The starting design is a 74-residue minibinder against a bacterial IrrE N-terminal-like domain-containing protein.

Target: MNRKAYYRDMQALALEMRKRHGLTRADISIKQMWKVYRAEGIERIDFWPNLKHIRAAYFNDECGVSVMLARGLPDEPTIFSMAHELKHHLVDKDLMVTLCGPADPPPITDDRSAIEIGAEVFAAEFIYPEADFVWDFEKVGGPCNPRALVRLKEATSTTLSYQAMVKRSLRLGLLHYTDEFRFAVVHWGLLEKRLFGRRLSDARRQQRLAK

Starting binder: DDDREYNGGLPPELARGDTGVPPLTPAQKDESAELLLRLSRALDRAGDDEDDPEVQAVKAEMAAFWARVDEEAR

Predicted starting complex, target first:
Amino acid sequence: MNRKAYYRDMQALALEMRKRHGLTRADISIKQMWKVYRAEGIERIDFWPNLKHIRAAYFNDECGVSVMLARGLPDEPTIFSMAHELKHHLVDKDLMVTLCGPADPPPITDDRSAIEIGAEVFAAEFIYPEADFVWDFEKVGGPCNPRALVRLKEATSTTLSYQAMVKRSLRLGLLHYTDEFRFAVVHWGLLEKRLFGRRLSDARRQQRLAK
Amino acid sequence: DDDREYNGGLPPELARGDTGVPPLTPAQKDESAELLLRLSRALDRAGDDEDDPEVQAVKAEMAAFWARVDEEAR
Repeated sequence: MNRKAYYRDMQALALEMRKRHGLTRADISIKQMWKVYRAEGIERIDFWPNLKHIRAAYFNDECGVSVMLARGLPDEPTIFSMAHELKHHLVDKDLMVTLCGPADPPPITDDRSAIEIGAEVFAAEFIYPEADFVWDFEKVGGPCNPRALVRLKEATSTTLSYQAMVKRSLRLGLLHYTDEFRFAVVHWGLLEKRLFGRRLSDARRQQRLAK
Repeated sequence: DDDREYNGGLPPELARGDTGVPPLTPAQKDESAELLLRLSRALDRAGDDEDDPEVQAVKAEMAAFWARVDEEAR
């Protein structure tokens, strides 16, 4: 497998899926993910007790297509997990054998890590397109430090997590991992309150409760 | 490494949600919060000038904090 080309194909697929479903913003909600799921033929979603080592699974078996999600996750990990399993639904159906019949999932191949990284690449692009991220990052301006990502989240209301945005920013050379980021990892909420007088996650929580 | 590139340039263990930050004691967490606030205030006064002497002094204290935390975690 040419891994670099595969990851680019996953980004292109994510953009195609955004167009298909009329998604134009980076604030993808669980409700929007459910609409995409239904339209793409993912008929069932099950929430399972806290699973320490997995967050989601995709099943394609004789009983149909389903997705299992870990119960009790915050919205951002839930949205990311749903986008991750959407990728498996789109291009990995035959790799996922499920529990409606006998069987564990198919044996892990040498390319399993690439397939899972591809799902992460798809999910990040689906939630927040990289080109839009770069444009928005330049537009909010300011120093290349953790505060830039807080400004970006406030400006876009993105549901892509800070961790995903850090990973993307490092890959693109927009930021460098420093001791300052080690502080930010522990204190994203403190930075939000300092810069904008409120938790940005609190705003999303209020939004979720109102629905 | 193509995989590392798409995982944000972090080692695989960090990319999977391990931030490379050891568990902090309550006292260490309080100190880290105070340092972060001091940095934020210094940047506000400096107009986000990363080269400002006050900003650099706080960054030096932050580096020293992590050196102590990393030593204690060993």

All structures and binding outcomes here come from computation, not from experiment.

The binder's long N-terminal stretch runs across the target, with Tyr6 against the target's Tyr7, Val121 and Arg171, and a later loop beside the target's Arg182 and Val185. Binder helices 2 and 3 meet around the target's Phe183. Helix 2 also reaches the target's His187, Arg147 and Arg194, while helix 3 lies along its Asp179, Glu180 and Arg182.

Each step swaps one or two binder residues and is compared with the baseline, the best design up to that point.

## Step 1: Y6Q

Y6Q leaves predicted binding essentially unchanged. In the N-terminal loop, the tyrosine ring rests against the target's Tyr7, Val121 and Arg171. Glutamine only grazes target Tyr7 and Ile117, and binder Glu5 loses contact with target Arg171. The ring's contacts therefore seem dispensable in this design. The baseline stays.

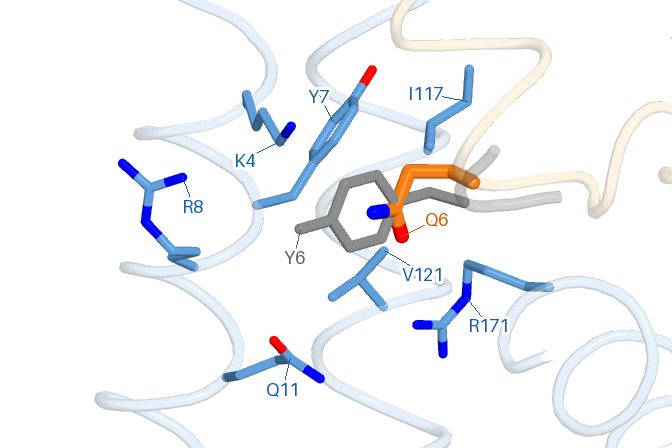
Y6Q near target Tyr7, Val121 and Arg171, with the old side chain in gray, the new one in orange and target residues in blue. In every panel, a dashed line is a polar contact in that particular model; the text counts only contacts that most of the models share.

## Step 2: S32T

S32T is predicted to weaken binding severely. Ser32, in helix 2, sits against the target's Phe183 and hydrogen-bonds to its His187. The variant cannot be placed reliably on the target, so its contacts are unknown. Threonine keeps the hydroxyl, but its extra methyl may crowd this spot, and its branching suits a helix poorly. Serine stays.

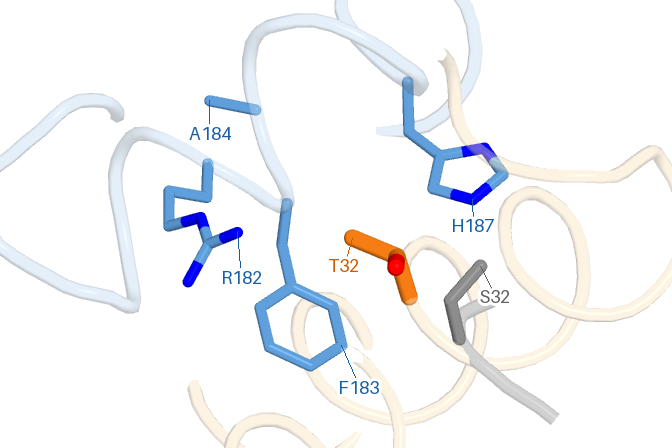
S32T laid onto the earlier design's pose, beside target Phe183 and His187.

## Step 3: W66M

The swap W66M is predicted to be beneficial. In helix 3, tryptophan contacts the target's Asp179, Arg182 and Phe183 and hydrogen-bonds to the Asp179 backbone. Methionine gives up Asp179 but keeps the other two. Binder Leu36 now also reaches Phe183, while binder Glu5 loses target Arg171. A slimmer, flexible side chain may let both helices settle around the Phe183 ring. This becomes the baseline.

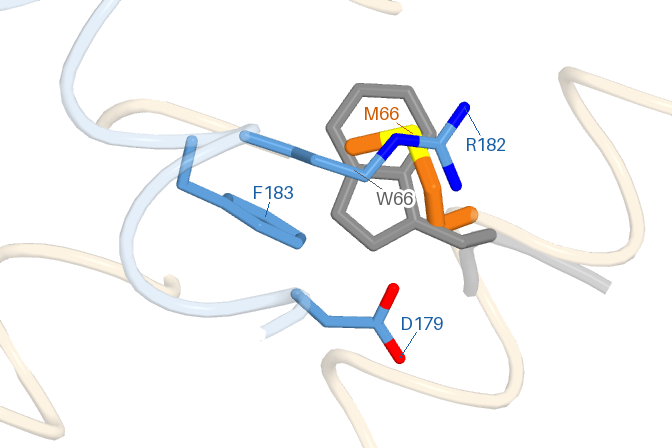
W66M beside target Asp179, Arg182 and Phe183.

## Step 4: S40R

With S40R, predicted binding is greatly reduced. In the baseline, Ser40 of helix 2 has a backbone hydrogen bond with the target's Arg147. No trustworthy pose emerges for the variant. A long, positive side chain near the target's Arg147 and Arg194 plausibly brings both crowding and repulsion. The swap is dropped.

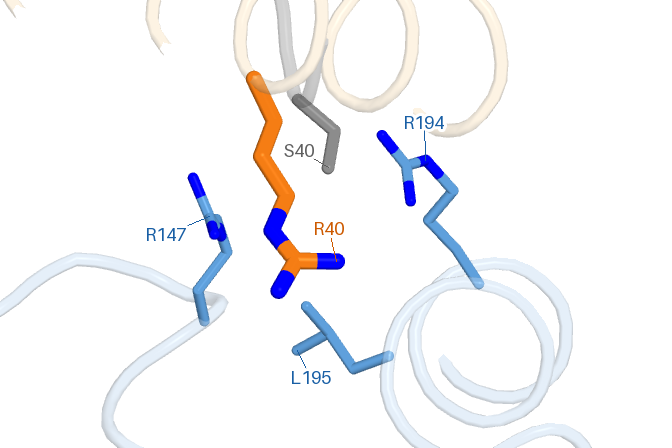
S40R laid onto the earlier design's pose, near target Arg147 and Arg194.

## Step 5: V21A

V21A underperforms in silico. Val21, in the loop before helix 2, leans on the target's Arg182, whereas alanine only brushes target Val185 and Val186. Binder Thr19 and Gly20 lose their backbone hydrogen bonds with target Tyr177 and Arg182, and Thr19 leaves Val185. New contacts from binder Pro11 and Pro22 apparently do not compensate. Valine's bulk may hold the loop in register, and it is retained.

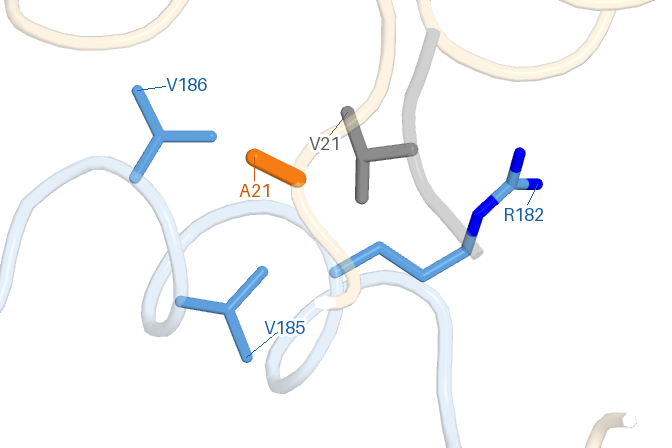
V21A near target Arg182, Val185 and Val186.

## Step 6: Y6W

Y6W is predicted to be neutral. Tryptophan keeps the tyrosine's contacts with target Tyr7, Val121 and Arg171 and adds Gln11, but loses Ile117 and a backbone hydrogen bond with Arg171. Binder Pro11 picks up target Tyr177. Together with the glutamine result, this suggests a tolerant position. The baseline is unchanged.

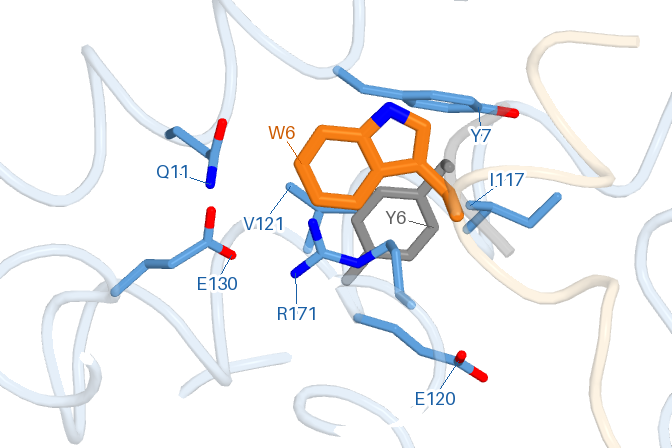
Y6W among target Tyr7, Gln11, Val121 and Arg171.

## Step 7: E50N

E50N is computed to be unfavorable. Glu50, in the loop between helices 2 and 3, hydrogen-bonds to the target's Asn145 but lies close to the like-charged target Glu180. Asparagine removes that charge, yet only skims target Pro143 and Asn145, and binder Leu24 loses target Val186. The shorter side chain may lack the reach to engage Asn145. Glutamate stays.

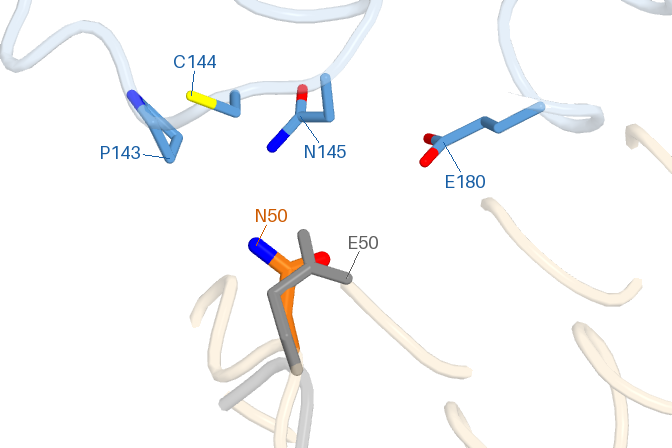
E50N near target Pro143, Asn145 and Glu180.

## Step 8: E50M

Predicted binding is about the same after E50M. Methionine replaces the hydrogen bond to target Asn145 with packing against that residue, and binder Ser40 gains a hydrogen bond to target Arg147. Since neither uncharged replacement helps, repulsion from Glu180 seems a minor cost, and reach may matter more than polarity. The swap is not kept.

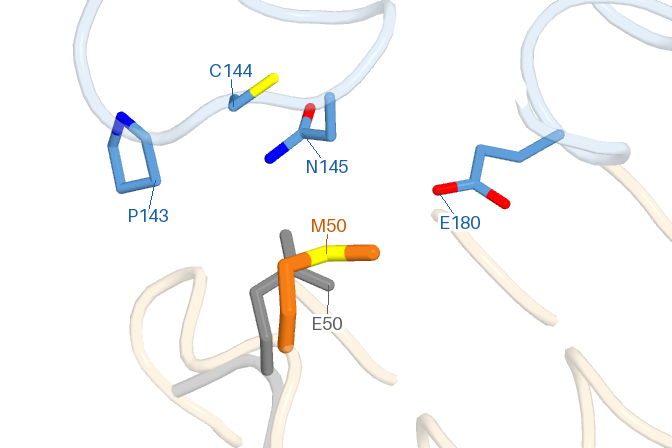
E50M near target Asn145 and Glu180.

## Step 9: L43D and D44Y

Together, L43D and D44Y are predicted to be deleterious. Both lie in helix 2. Asp43 keeps leucine's contact with the target's Arg147 and adds a salt bridge to it, but sits near the target's negative Glu180. Tyr44 finds no stable partner, forfeiting the aspartate's salt bridges to target Arg147 and Arg194. Binder Glu50 also loses its bond to target Asn145. The lost bridges or the new repulsion could be responsible, and the pair does not separate them. Neither swap is kept.

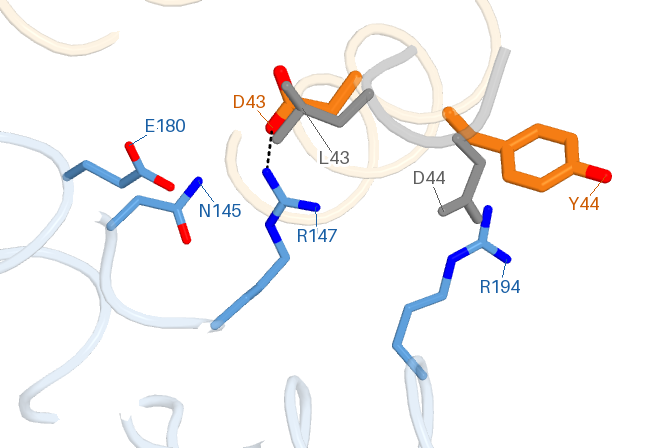
L43D and D44Y near target Arg147, Glu180 and Arg194.

## Step 10: R16M

R16M has no appreciable effect on predicted binding. Neither arginine nor methionine at this helix 1 position makes lasting contact with the target, which probably explains why the charge can go without consequence. The baseline stays.

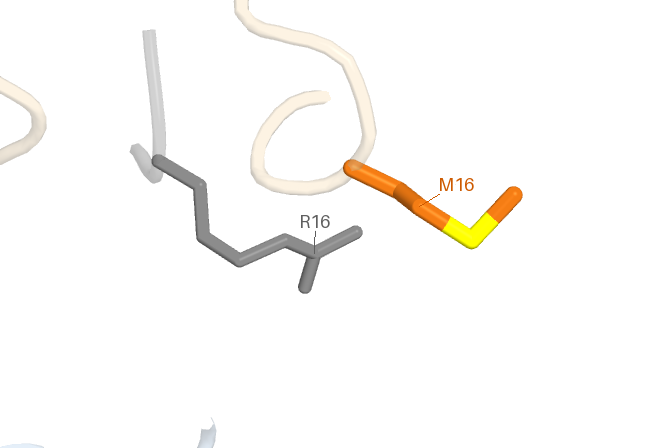
R16M, with the old binder laid onto the new pose and no target residue close enough to draw.

## Step 11: N7Y

N7Y is predicted to strengthen binding. Asn7, in the N-terminal loop, makes only glancing contact with the target's Ile117 and Arg171. Tyrosine hydrogen-bonds to target Glu120 and lies against Lys167, while binder Tyr6 gains a hydrogen bond to Arg171 and binder Leu10 gains contact with it. Tyrosine seems well matched here, offering a ring for the lysine's hydrocarbon stem and a hydroxyl for the carboxylate. This is the new baseline.

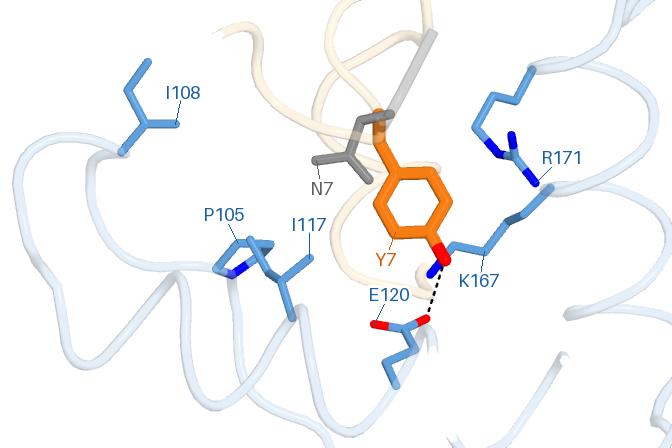
N7Y near target Glu120, Lys167 and Arg171.

## Step 12: Y6W and F65L

The combination of Y6W and F65L outperforms the baseline in silico. Trp6 loses the tyrosine's hydrogen bond to target Arg171 but extends its contacts to target Gln11 and Ile117. In helix 3, Leu65 touches the target's Phe183 as phenylalanine did. Binder Leu24 shifts from target Val186 to Phe183, while binder Leu35 leaves Phe183 and Leu36 leaves target Leu191. Binder Lys29 and Ser40 gain backbone hydrogen bonds with target His187 and Arg147, respectively.

Repacking around Phe183 may contribute. Y6W alone was neutral, but that was before N7Y, so neither swap can take the credit. Both are carried forward.

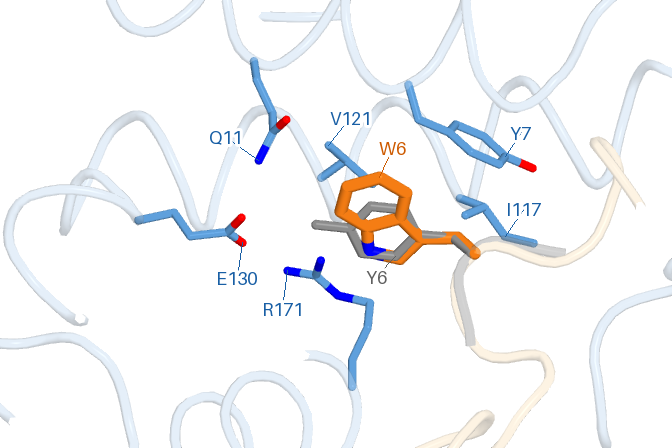
Y6W among target Tyr7, Gln11, Ile117, Val121 and Arg171.

## Step 13: A63I

A63I is predicted to weaken binding. Alanine in helix 3 hardly reaches the target's Asp179, whereas isoleucine presses against it. Binder Leu35 regains target Phe183 as Leu24 loses it. A bulky hydrophobic group may shield the carboxylate from water without offering it a polar partner. Alanine stays.

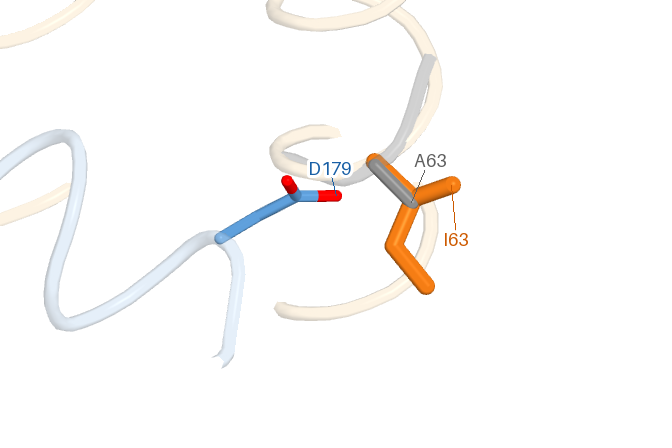
A63I beside target Asp179.

## Step 14: L39M and L43S

With L39M and L43S, both in helix 2, predicted binding is improved. Leu39 rests on the target's Glu180, while Met39 only lightly touches it and target Arg147. Ser43 replaces leucine's packing against Arg147 with a hydrogen bond. Binder Leu36 gains Glu180, and Ser40 trades its backbone bond with Arg147 for close contact with that residue and target Arg194.

Binder Asp44 and Asp48 both lose their salt bridges to Arg147, so those appear expendable here. A small, uncharged hydroxyl may suit a spot between opposite charges, although the two swaps are not tested separately. The pair enters the baseline.

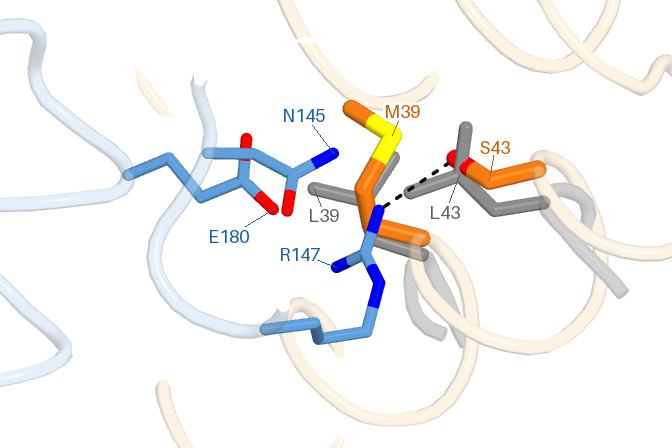
L39M and L43S near target Arg147 and Glu180.

## Step 15: D44E

D44E is computed to be neutral. Glutamate preserves the aspartate's salt bridge from helix 2 to the target's Arg194, although binder Ser40 loses contact with that arginine. The flexible arginine can apparently pair with an acid of either length. Aspartate is retained.

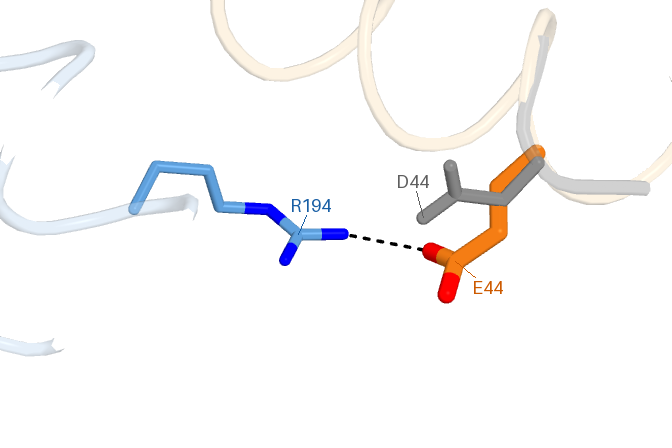
D44E beside target Arg194.

## The final design

The best design is the one from step 14, carrying Y6W, N7Y, L39M, L43S, F65L and W66M. Its interface is modelled with confidence, and its predicted binding is far better than that of the start.

Final binder: DDDREWYGGLPPELARGDTGVPPLTPAQKDESAELLLRMSRASDRAGDDEDDPEVQAVKAEMAALMARVDEEAR

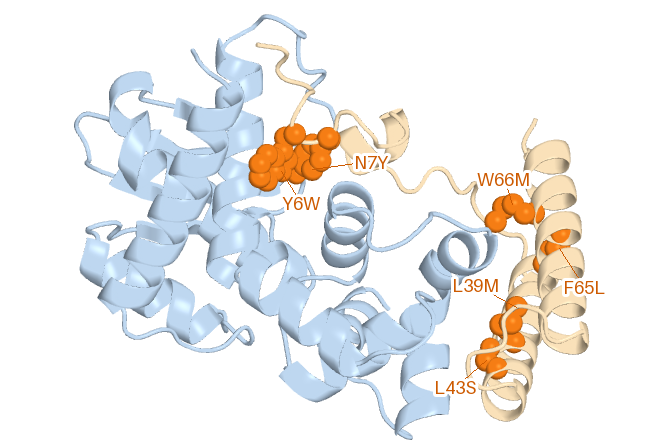
The final complex, with the target in pale blue, the binder in pale orange and side chains that differ from the start as orange spheres.

## What this target wants

The predictions favor a hydrophobic collar around the target's Phe183, supplied by binder Leu24, Leu36, Met62, Leu65 and Met66, with methionine preferred to tryptophan at 66. Beside it, they favor a small serine at binder position 32, bonded to target His187.

Along the target's Arg147 and Arg194, the favored binder has serine at 40, an acid of either length at 44, and Ser43 together with Met39. In the loops, the predictions favor binder Tyr7 reaching target Glu120 and Lys167, Val21 against target Arg182, and a long side chain at 50 near target Asn145. Binder positions 6 and 16 appear tolerant.

The predictions disfavor threonine at binder position 32 and arginine at 40 most strongly. They also argue against shortening Val21 or Glu50, placing isoleucine at 63 against target Asp179, and combining Asp43 with Tyr44.